User: One glutamine on a helix of EthD, the ethyl tert-butyl ether degradation protein from Pseudomonadota, sits against three aromatic rings of an antibody Fv. Here are the sequences, with each chain numbered sequentially.

Target: MTAKGVFIVRAEVPEADRAEFEDWYQNEHLGEAEKMFNATGAWRGWSQVDSAIHMAFYEFASVEAAVAIQESAALQTLIGKFDEAWGDRVSRTREVIAVAG

Starting Fv: VH: DVQLQESGPSLVKPSQTLSLTCSVTGDSIKYGFWSWIRKFPGNRLEYMGYVYRGEETYYNPSLKSRISITRDTSKNQYYLDLNSVTTEDTATYYCANFQGDYWGQGTLVTVSA VL: DIVLTQSPATLSVTPGNSVSLSCRASQSVHFLLHWYQQKSHESPRLLIKYADELVSGIPSRFRGRGRGTRFRLSINSVETEDFGMYFCQQRFILPLTFGGGTKLEIK

The predicted pose of the binder on its target:
């Protein structure tokens, strides 16, 4: 039995796009992703160190569940929707962590 | 609106490579996941795989190393190559977007000596 | 791979009557299941997304429900244009997989 897992999406958002990105994430994307991933929770925020950085966190009961998201059909669906909305304007990276304490 | 259309040969000999083209109009293939799906005689559908930006691909393990899906964004086309075909590869081949709301009309490919 | 089993294989119905089609998954796909219609000589047409979300332009006589491993597609008051094949598709785990289909035909 491993620790809880978190699937993390980090986005670098150009200044001109941040207001629209904030609105879109708040009103559409976070809730849809939480539902599609069947996550146990979801939250997001803006970095206070680098104002271009937005991070979203999707919680899972196990790290194995979080790792499975990386190759899931649900993720591919959500990536497609993100690309439709933002194209090349917003770059992203993804990470999975095991919650240590 | 968005339209997909398959093109390629309708007859392929065993051991040859089946090559198909999907032409997309009404949207750019630069983004999104673009798929190939086939329907065998007897109505069994099989998801074959996709190509994504950066030339990232997914292939159904059932097709192993026989399949290649590529794209040419300048022509707004993507392609299926299926190597070493047998009569069991006889099917109607469809191109479709990953989400499943746009499909081509389908093209029947018969593998026969 | 997740196996989807559709039943019945063939369903004969008189227009005006209602029917229900079954799709059972070998493991949970949560609500990530689509329904397609395919008429003779046509490509598949998406009817229902995510178990119960009716696609724009699809008549309201179509209704999907289910979660986990058991899903149903209902057609109230079947019309002659509804005859054809119906496929379910799971979208939780790659490869995407389809059910074997239910043929809806005139009685």

How do they meet?

Expert: That glutamine is the target's Q76. The heavy-chain loops cover it and extend to target D83 and D88, while the light-chain loops reach target K35, M36, N38 and A73. All structures and binding changes here come from a prediction model, not from measurement.

User: Is binding preserved, improved or reduced by heavy-chain Y31F with light-chain R91M?

Expert: Improved, in the prediction, so this becomes the working design. In CDR-H1, F31 still lies against target D83, G87 and D88 but loses the hydrogen bonds to D88. In CDR-L3, M91 only grazes target A73, A74 and T77, as arginine does, and heavy-chain Q99 gains a hydrogen bond to T77. A neutral residue may suit that uncharged patch, but neither substitution can take sole credit.

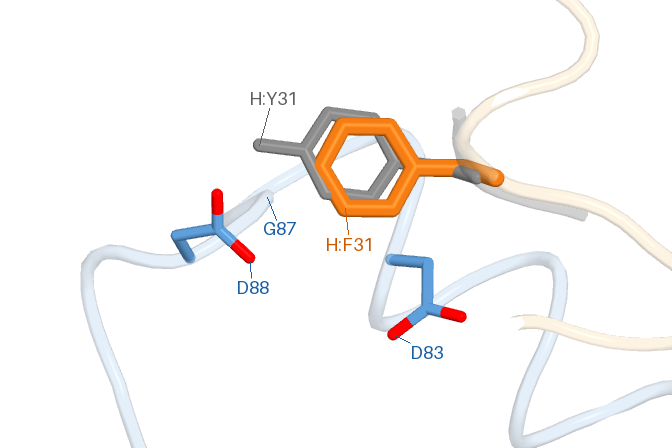
Heavy-chain Y31F beside target D83, G87 and D88, with the old side chain gray, the new one orange and target residues blue. Dashes in these pictures mark polar contacts in a single prediction; a bond that most other predictions lack is treated as absent in the text.

User: Is the light-chain F92K mutant a stronger binder?

Expert: No, it is predicted to bind about as well. This CDR-L3 residue hydrogen-bonds to target A73 backbone to backbone, which lysine does too.

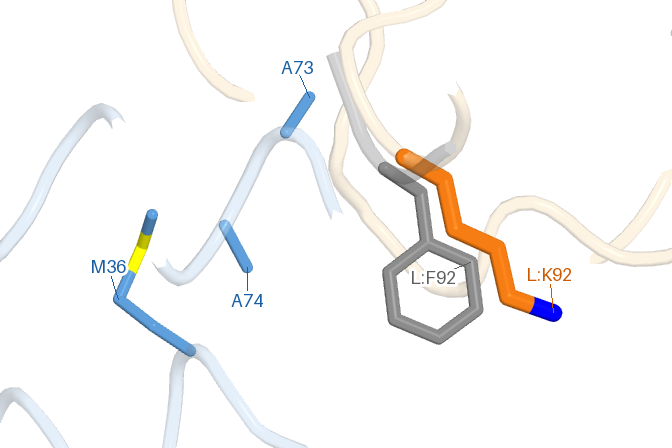
Light-chain F92K with target M36, A73 and A74.

User: Gain, loss or no change from heavy-chain Y52K?

Expert: A large predicted loss. In CDR-H2, Y52 rests on target I79 and D83 and hydrogen-bonds to D83. The mutant cannot be placed reliably, so its contacts are unknown. Lysine could in principle pair with aspartate, but it lacks the ring's broad surface.

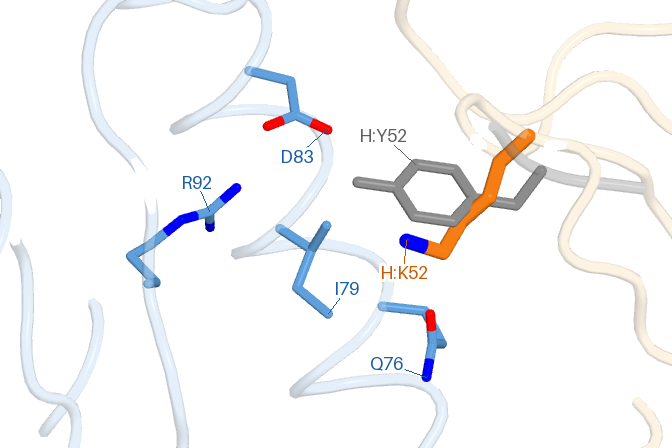
Heavy-chain Y52K with target Q76, I79, D83 and R92.

User: How does light-chain V55E compare with the working design?

Expert: Its modelled binding is comparable. Neither side chain at this CDR-L2 position keeps any consistent hold on the target.

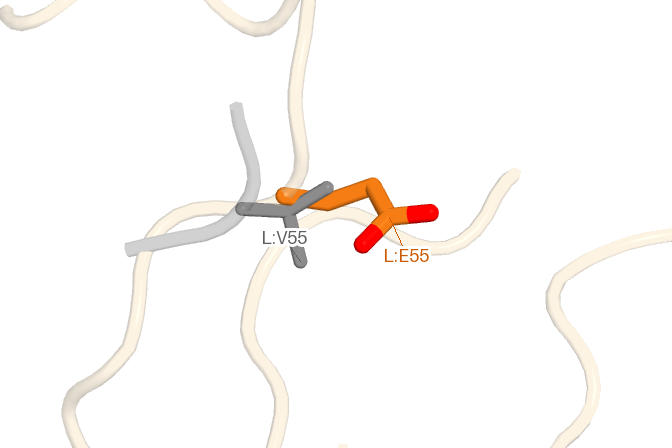
Light-chain V55E, with no target residue near enough to draw.

User: True or false: light-chain M91P would outperform the working design.

Expert: False, it is expected to underperform badly. Proline still brushes target A73 and A74 but no longer T77. Heavy-chain Q99 also loses T77, light-chain F31 leaves target M36, and light-chain K49 nears the like-charged target K81. Two heavy-chain rings gain contacts, evidently too little to compensate. Proline's constrained backbone may distort CDR-L3.

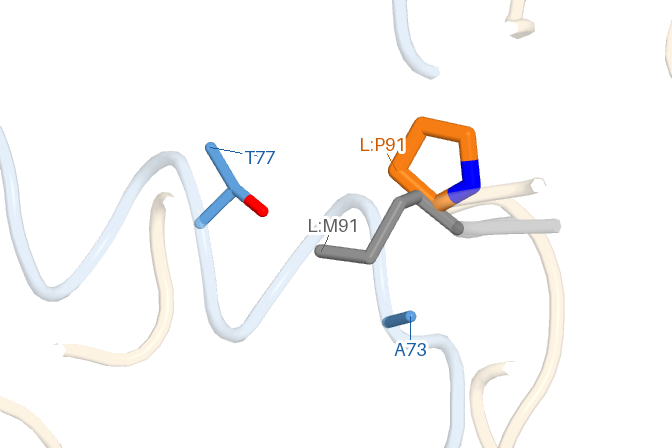
Light-chain M91P with target A73 and T77.

User: Light-chain Y50W: good idea or bad idea?

Expert: Neither, as predicted binding holds steady. The larger CDR-L2 ring keeps target M36 and reaches T77 too, so there seems to be room for it but no reward.

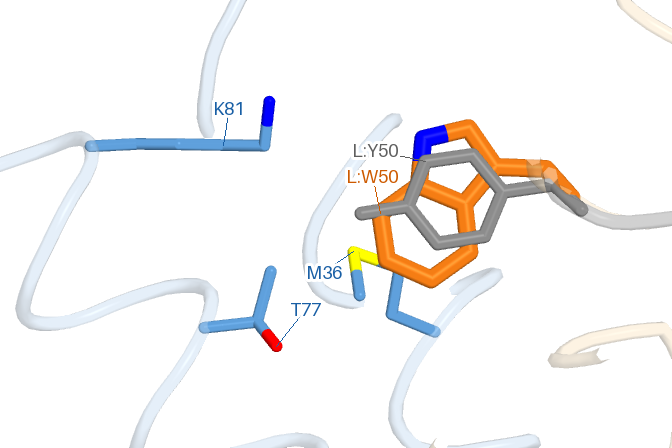
Light-chain Y50W with target M36, T77 and K81.

User: Do heavy-chain G32S and light-chain L94S preserve, improve or reduce binding?

Expert: They preserve it in the model. In CDR-H1, S32 trades glycine's faint touch on target D83 for a hydrogen bond to E84. In CDR-L3, S94 gives up leucine's packing against target S72 and A73 and merely skims the surface. The effects may cancel, or both may be small.

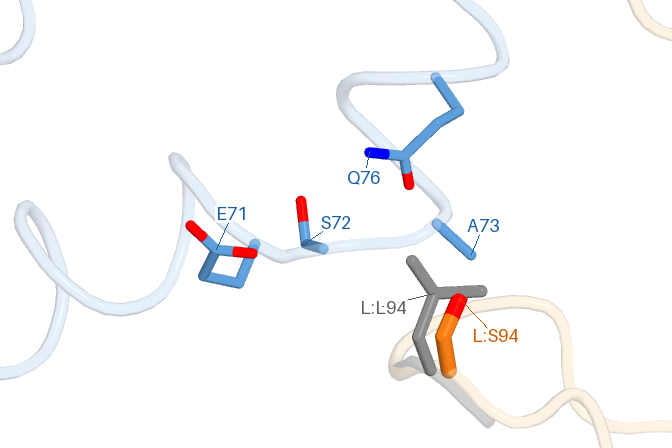
Light-chain L94S with target E71, S72, A73 and Q76.

User: Does heavy-chain F98Y with light-chain L32F make a stronger binder?

Expert: No, a far weaker one by prediction. In the working design, F98 of CDR-H3 sits against target A73 and Q76, and L32 of CDR-L1 against M36. Both substitutions add bulk and may crowd the interface, but the mutant's placement is too uncertain to tell.

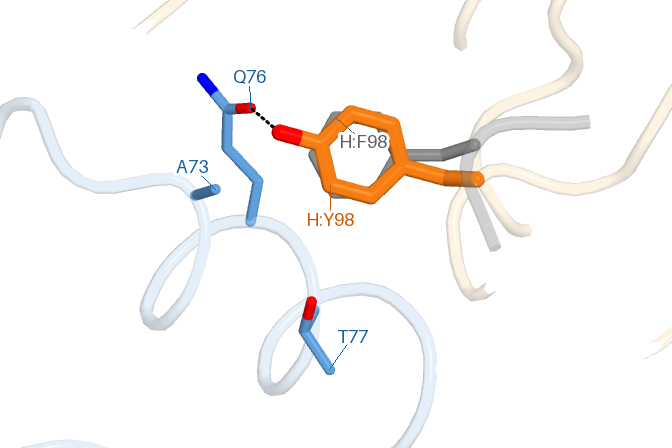
Heavy-chain F98Y with target A73, Q76 and T77.

User: Gain, loss or no change from heavy-chain F31A with light-chain L94M?

Expert: No computed change. Methionine keeps leucine's contacts with target S72 and A73. Alanine loses the ring's contacts with target D83, G87 and D88, and the salt bridges from heavy-chain K30 and R53 to D88 disappear. That suggests this edge contributes little, unless methionine masks a cost.

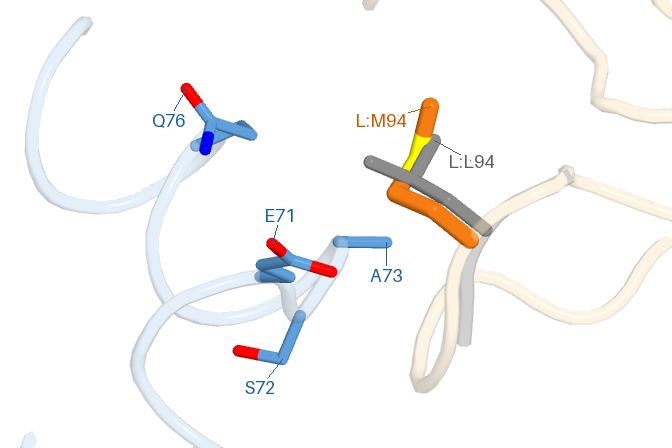
Light-chain L94M with target E71, S72, A73 and Q76.

User: How does heavy-chain F33V with light-chain M91R compare?

Expert: It is predicted to bind much worse. In CDR-H1, F33 spans target Q76 and I79, whereas valine reaches only Q76. The restored arginine grazes the same residues as methionine, but heavy-chain Q99 loses its hold on target T77. Either substitution could be responsible.

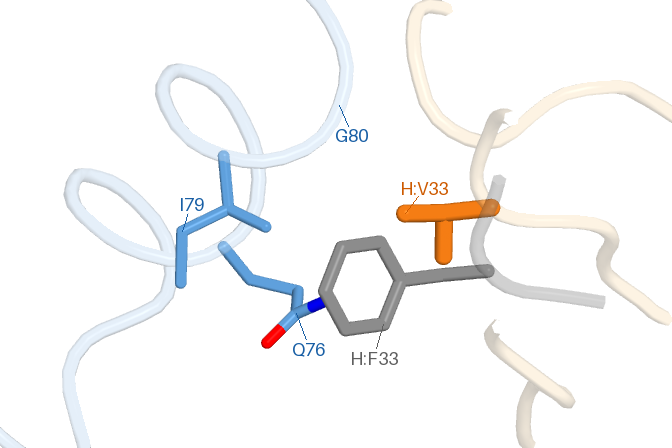
Heavy-chain F33V with target Q76, I79 and G80.

User: True or false: heavy-chain Y50I with light-chain F92K would outperform the working design.

Expert: False, the prediction has it underperforming. In CDR-H2, Y50 lies against target Q76 and hydrogen-bonds to it, while isoleucine has no hydroxyl and hardly reaches it. K92 keeps its backbone bond to target A73 and is neutral alone, so Y50I is the likely cause.

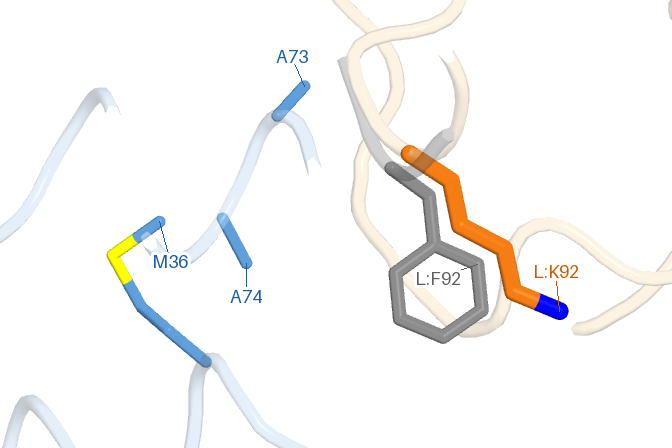
Light-chain F92K with target M36, A73 and A74.

User: Is light-chain I93F a good idea or a bad one?

Expert: Good: predicted affinity rises sharply, and this becomes the working design. Like isoleucine, the CDR-L3 phenylalanine only brushes target A73. However, light-chain L32 now meets target A74, and light-chain F92 meets target F37. The benefit seems indirect, perhaps from seating these neighbors better.

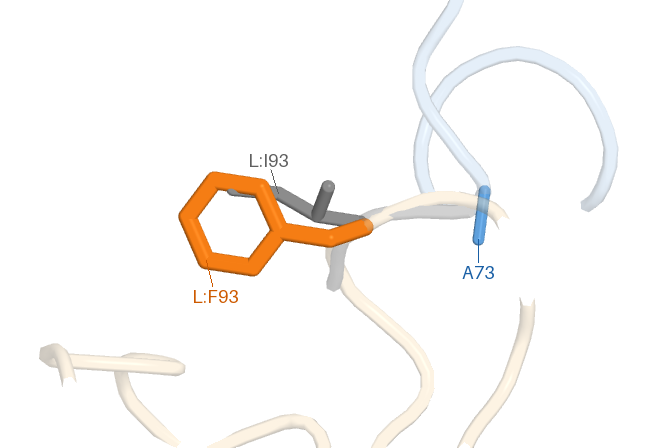
Light-chain I93F with target A73.

User: Is binding preserved, improved or reduced by heavy-chain F33L with light-chain H30R?

Expert: Greatly reduced, the model predicts. Leucine keeps target Q76 and I79, and the CDR-L1 arginine adds a hydrogen bond to histidine's contact with target N38. Elsewhere a few contacts form, but heavy-chain Q99 loses its bond to target T77 and light-chain F92 leaves F37. The contacts don't show which substitution is to blame.

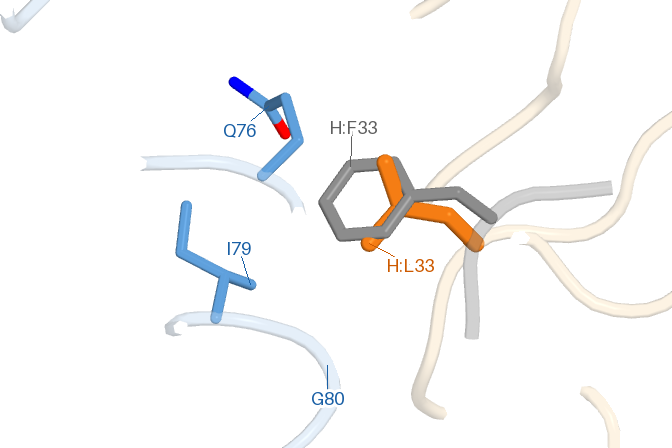
Heavy-chain F33L with target Q76, I79 and G80.

User: Is the mutant with heavy-chain F98Y and light-chain F31Y stronger?

Expert: No, it is expected to be much weaker. Y98 keeps target A73 and Q76 and adds a hydrogen bond to the A73 backbone, while Y31 in CDR-L1 keeps target K35 and M36. Light-chain F92, though, loses a backbone bond to target A74. Both mutants with F98Y fare poorly, hinting that the hydroxyl fits badly, but it never appears alone.

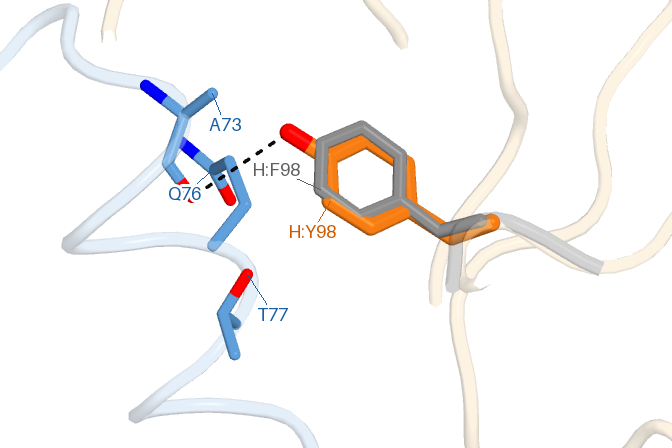
Heavy-chain F98Y with target A73, Q76 and T77.

User: Gain, loss or no change from heavy-chain F33G with light-chain Y50F?

Expert: A large modelled loss. F50 still covers target M36, but glycine abandons target Q76 and I79, and heavy-chain R53 replaces Y52 in pressing against target D83. Removing the heavy-chain ring is the likelier cause, though it is not isolated.

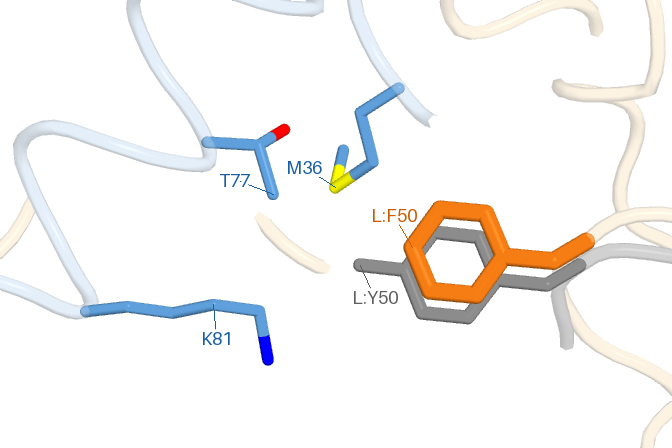
Light-chain Y50F with target M36, T77 and K81.

User: How does heavy-chain Y52K compare on the present working design?

Expert: Its predicted binding is again far worse. Lysine only skims target Q76 and I79, with no salt bridge to replace tyrosine's bond to D83. Heavy-chain F31 also loses D83, and light-chain F92 loses target F37. Positive charge seems a poor substitute for a ring that positions a hydroxyl.

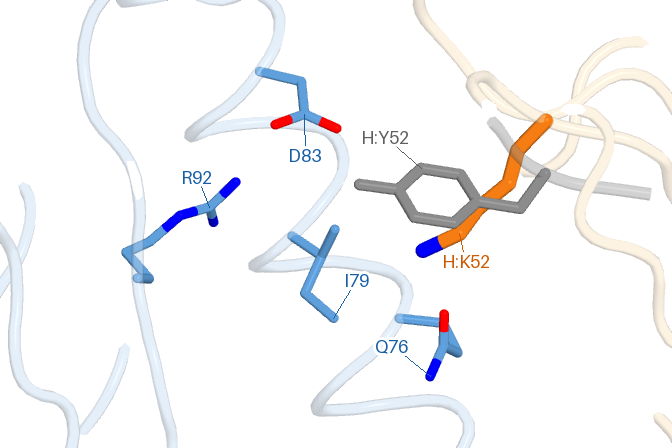
Heavy-chain Y52K with target Q76, I79, D83 and R92.

User: True or false: heavy-chain F33H with heavy-chain E55D would outperform the working design.

Expert: True, it is predicted to, and both substitutions are kept. Histidine gives up target I79 but stays against Q76 and adds a hydrogen bond to it. Position 55 in CDR-H2 has no lasting target contact either way. A flat, polar ring suiting the glutamine's amide is the likelier explanation, though E55D could act indirectly.

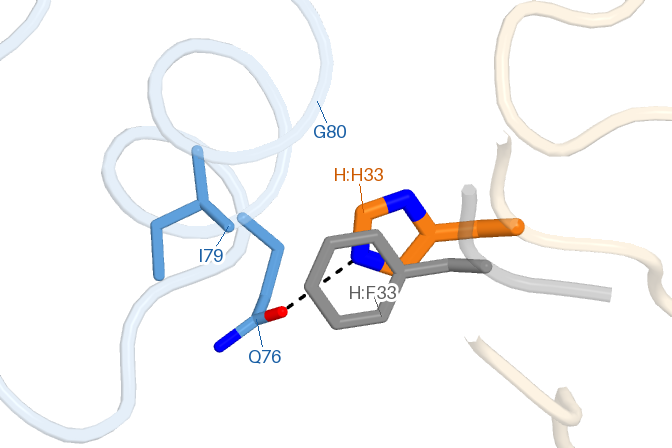
Heavy-chain F33H with target Q76, I79 and G80.

User: Which design is best overall?

Expert: That one, with heavy-chain Y31F, F33H and E55D and light-chain R91M and I93F. Its interface is modelled confidently, and its predicted binding is far better than the start's.

Final Fv: VH: DVQLQESGPSLVKPSQTLSLTCSVTGDSIKFGHWSWIRKFPGNRLEYMGYVYRGDETYYNPSLKSRISITRDTSKNQYYLDLNSVTTEDTATYYCANFQGDYWGQGTLVTVSA VL: DIVLTQSPATLSVTPGNSVSLSCRASQSVHFLLHWYQQKSHESPRLLIKYADELVSGIPSRFRGRGRGTRFRLSINSVETEDFGMYFCQQMFFLPLTFGGGTKLEIK

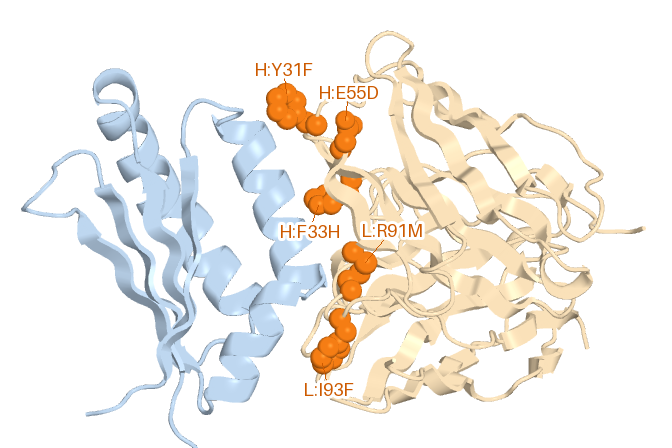
The final complex, with the target pale blue, the binder pale orange and side chains that differ from the start as orange spheres.

User: So what does this target want from a binder?

Expert: The predictions favor rings around target Q76: heavy-chain H33 and Y50 hydrogen-bonding to it, and F98 lying against it and A73. Heavy-chain Y52 covers target I79 and bonds to D83, beside the salt bridges from R53.

On the light-chain side, they favor phenylalanine at 93 and probably methionine at 91, which accompanies the bond from heavy-chain Q99 to target T77. Light-chain F31, L32 and Y50 give target M36 hydrophobic cover, while F92 meets target F37 and bonds through its backbone to A73 and A74. Heavy-chain 31 and light-chain 55 and 94 look tolerant.

The clearest things to avoid are lysine at heavy-chain 52 and proline at light-chain 91. Paired substitutions also argue against losing the ring at heavy-chain 33 or 50, or adding a hydroxyl at heavy-chain 98. An extra contact alone does not guarantee better predicted binding.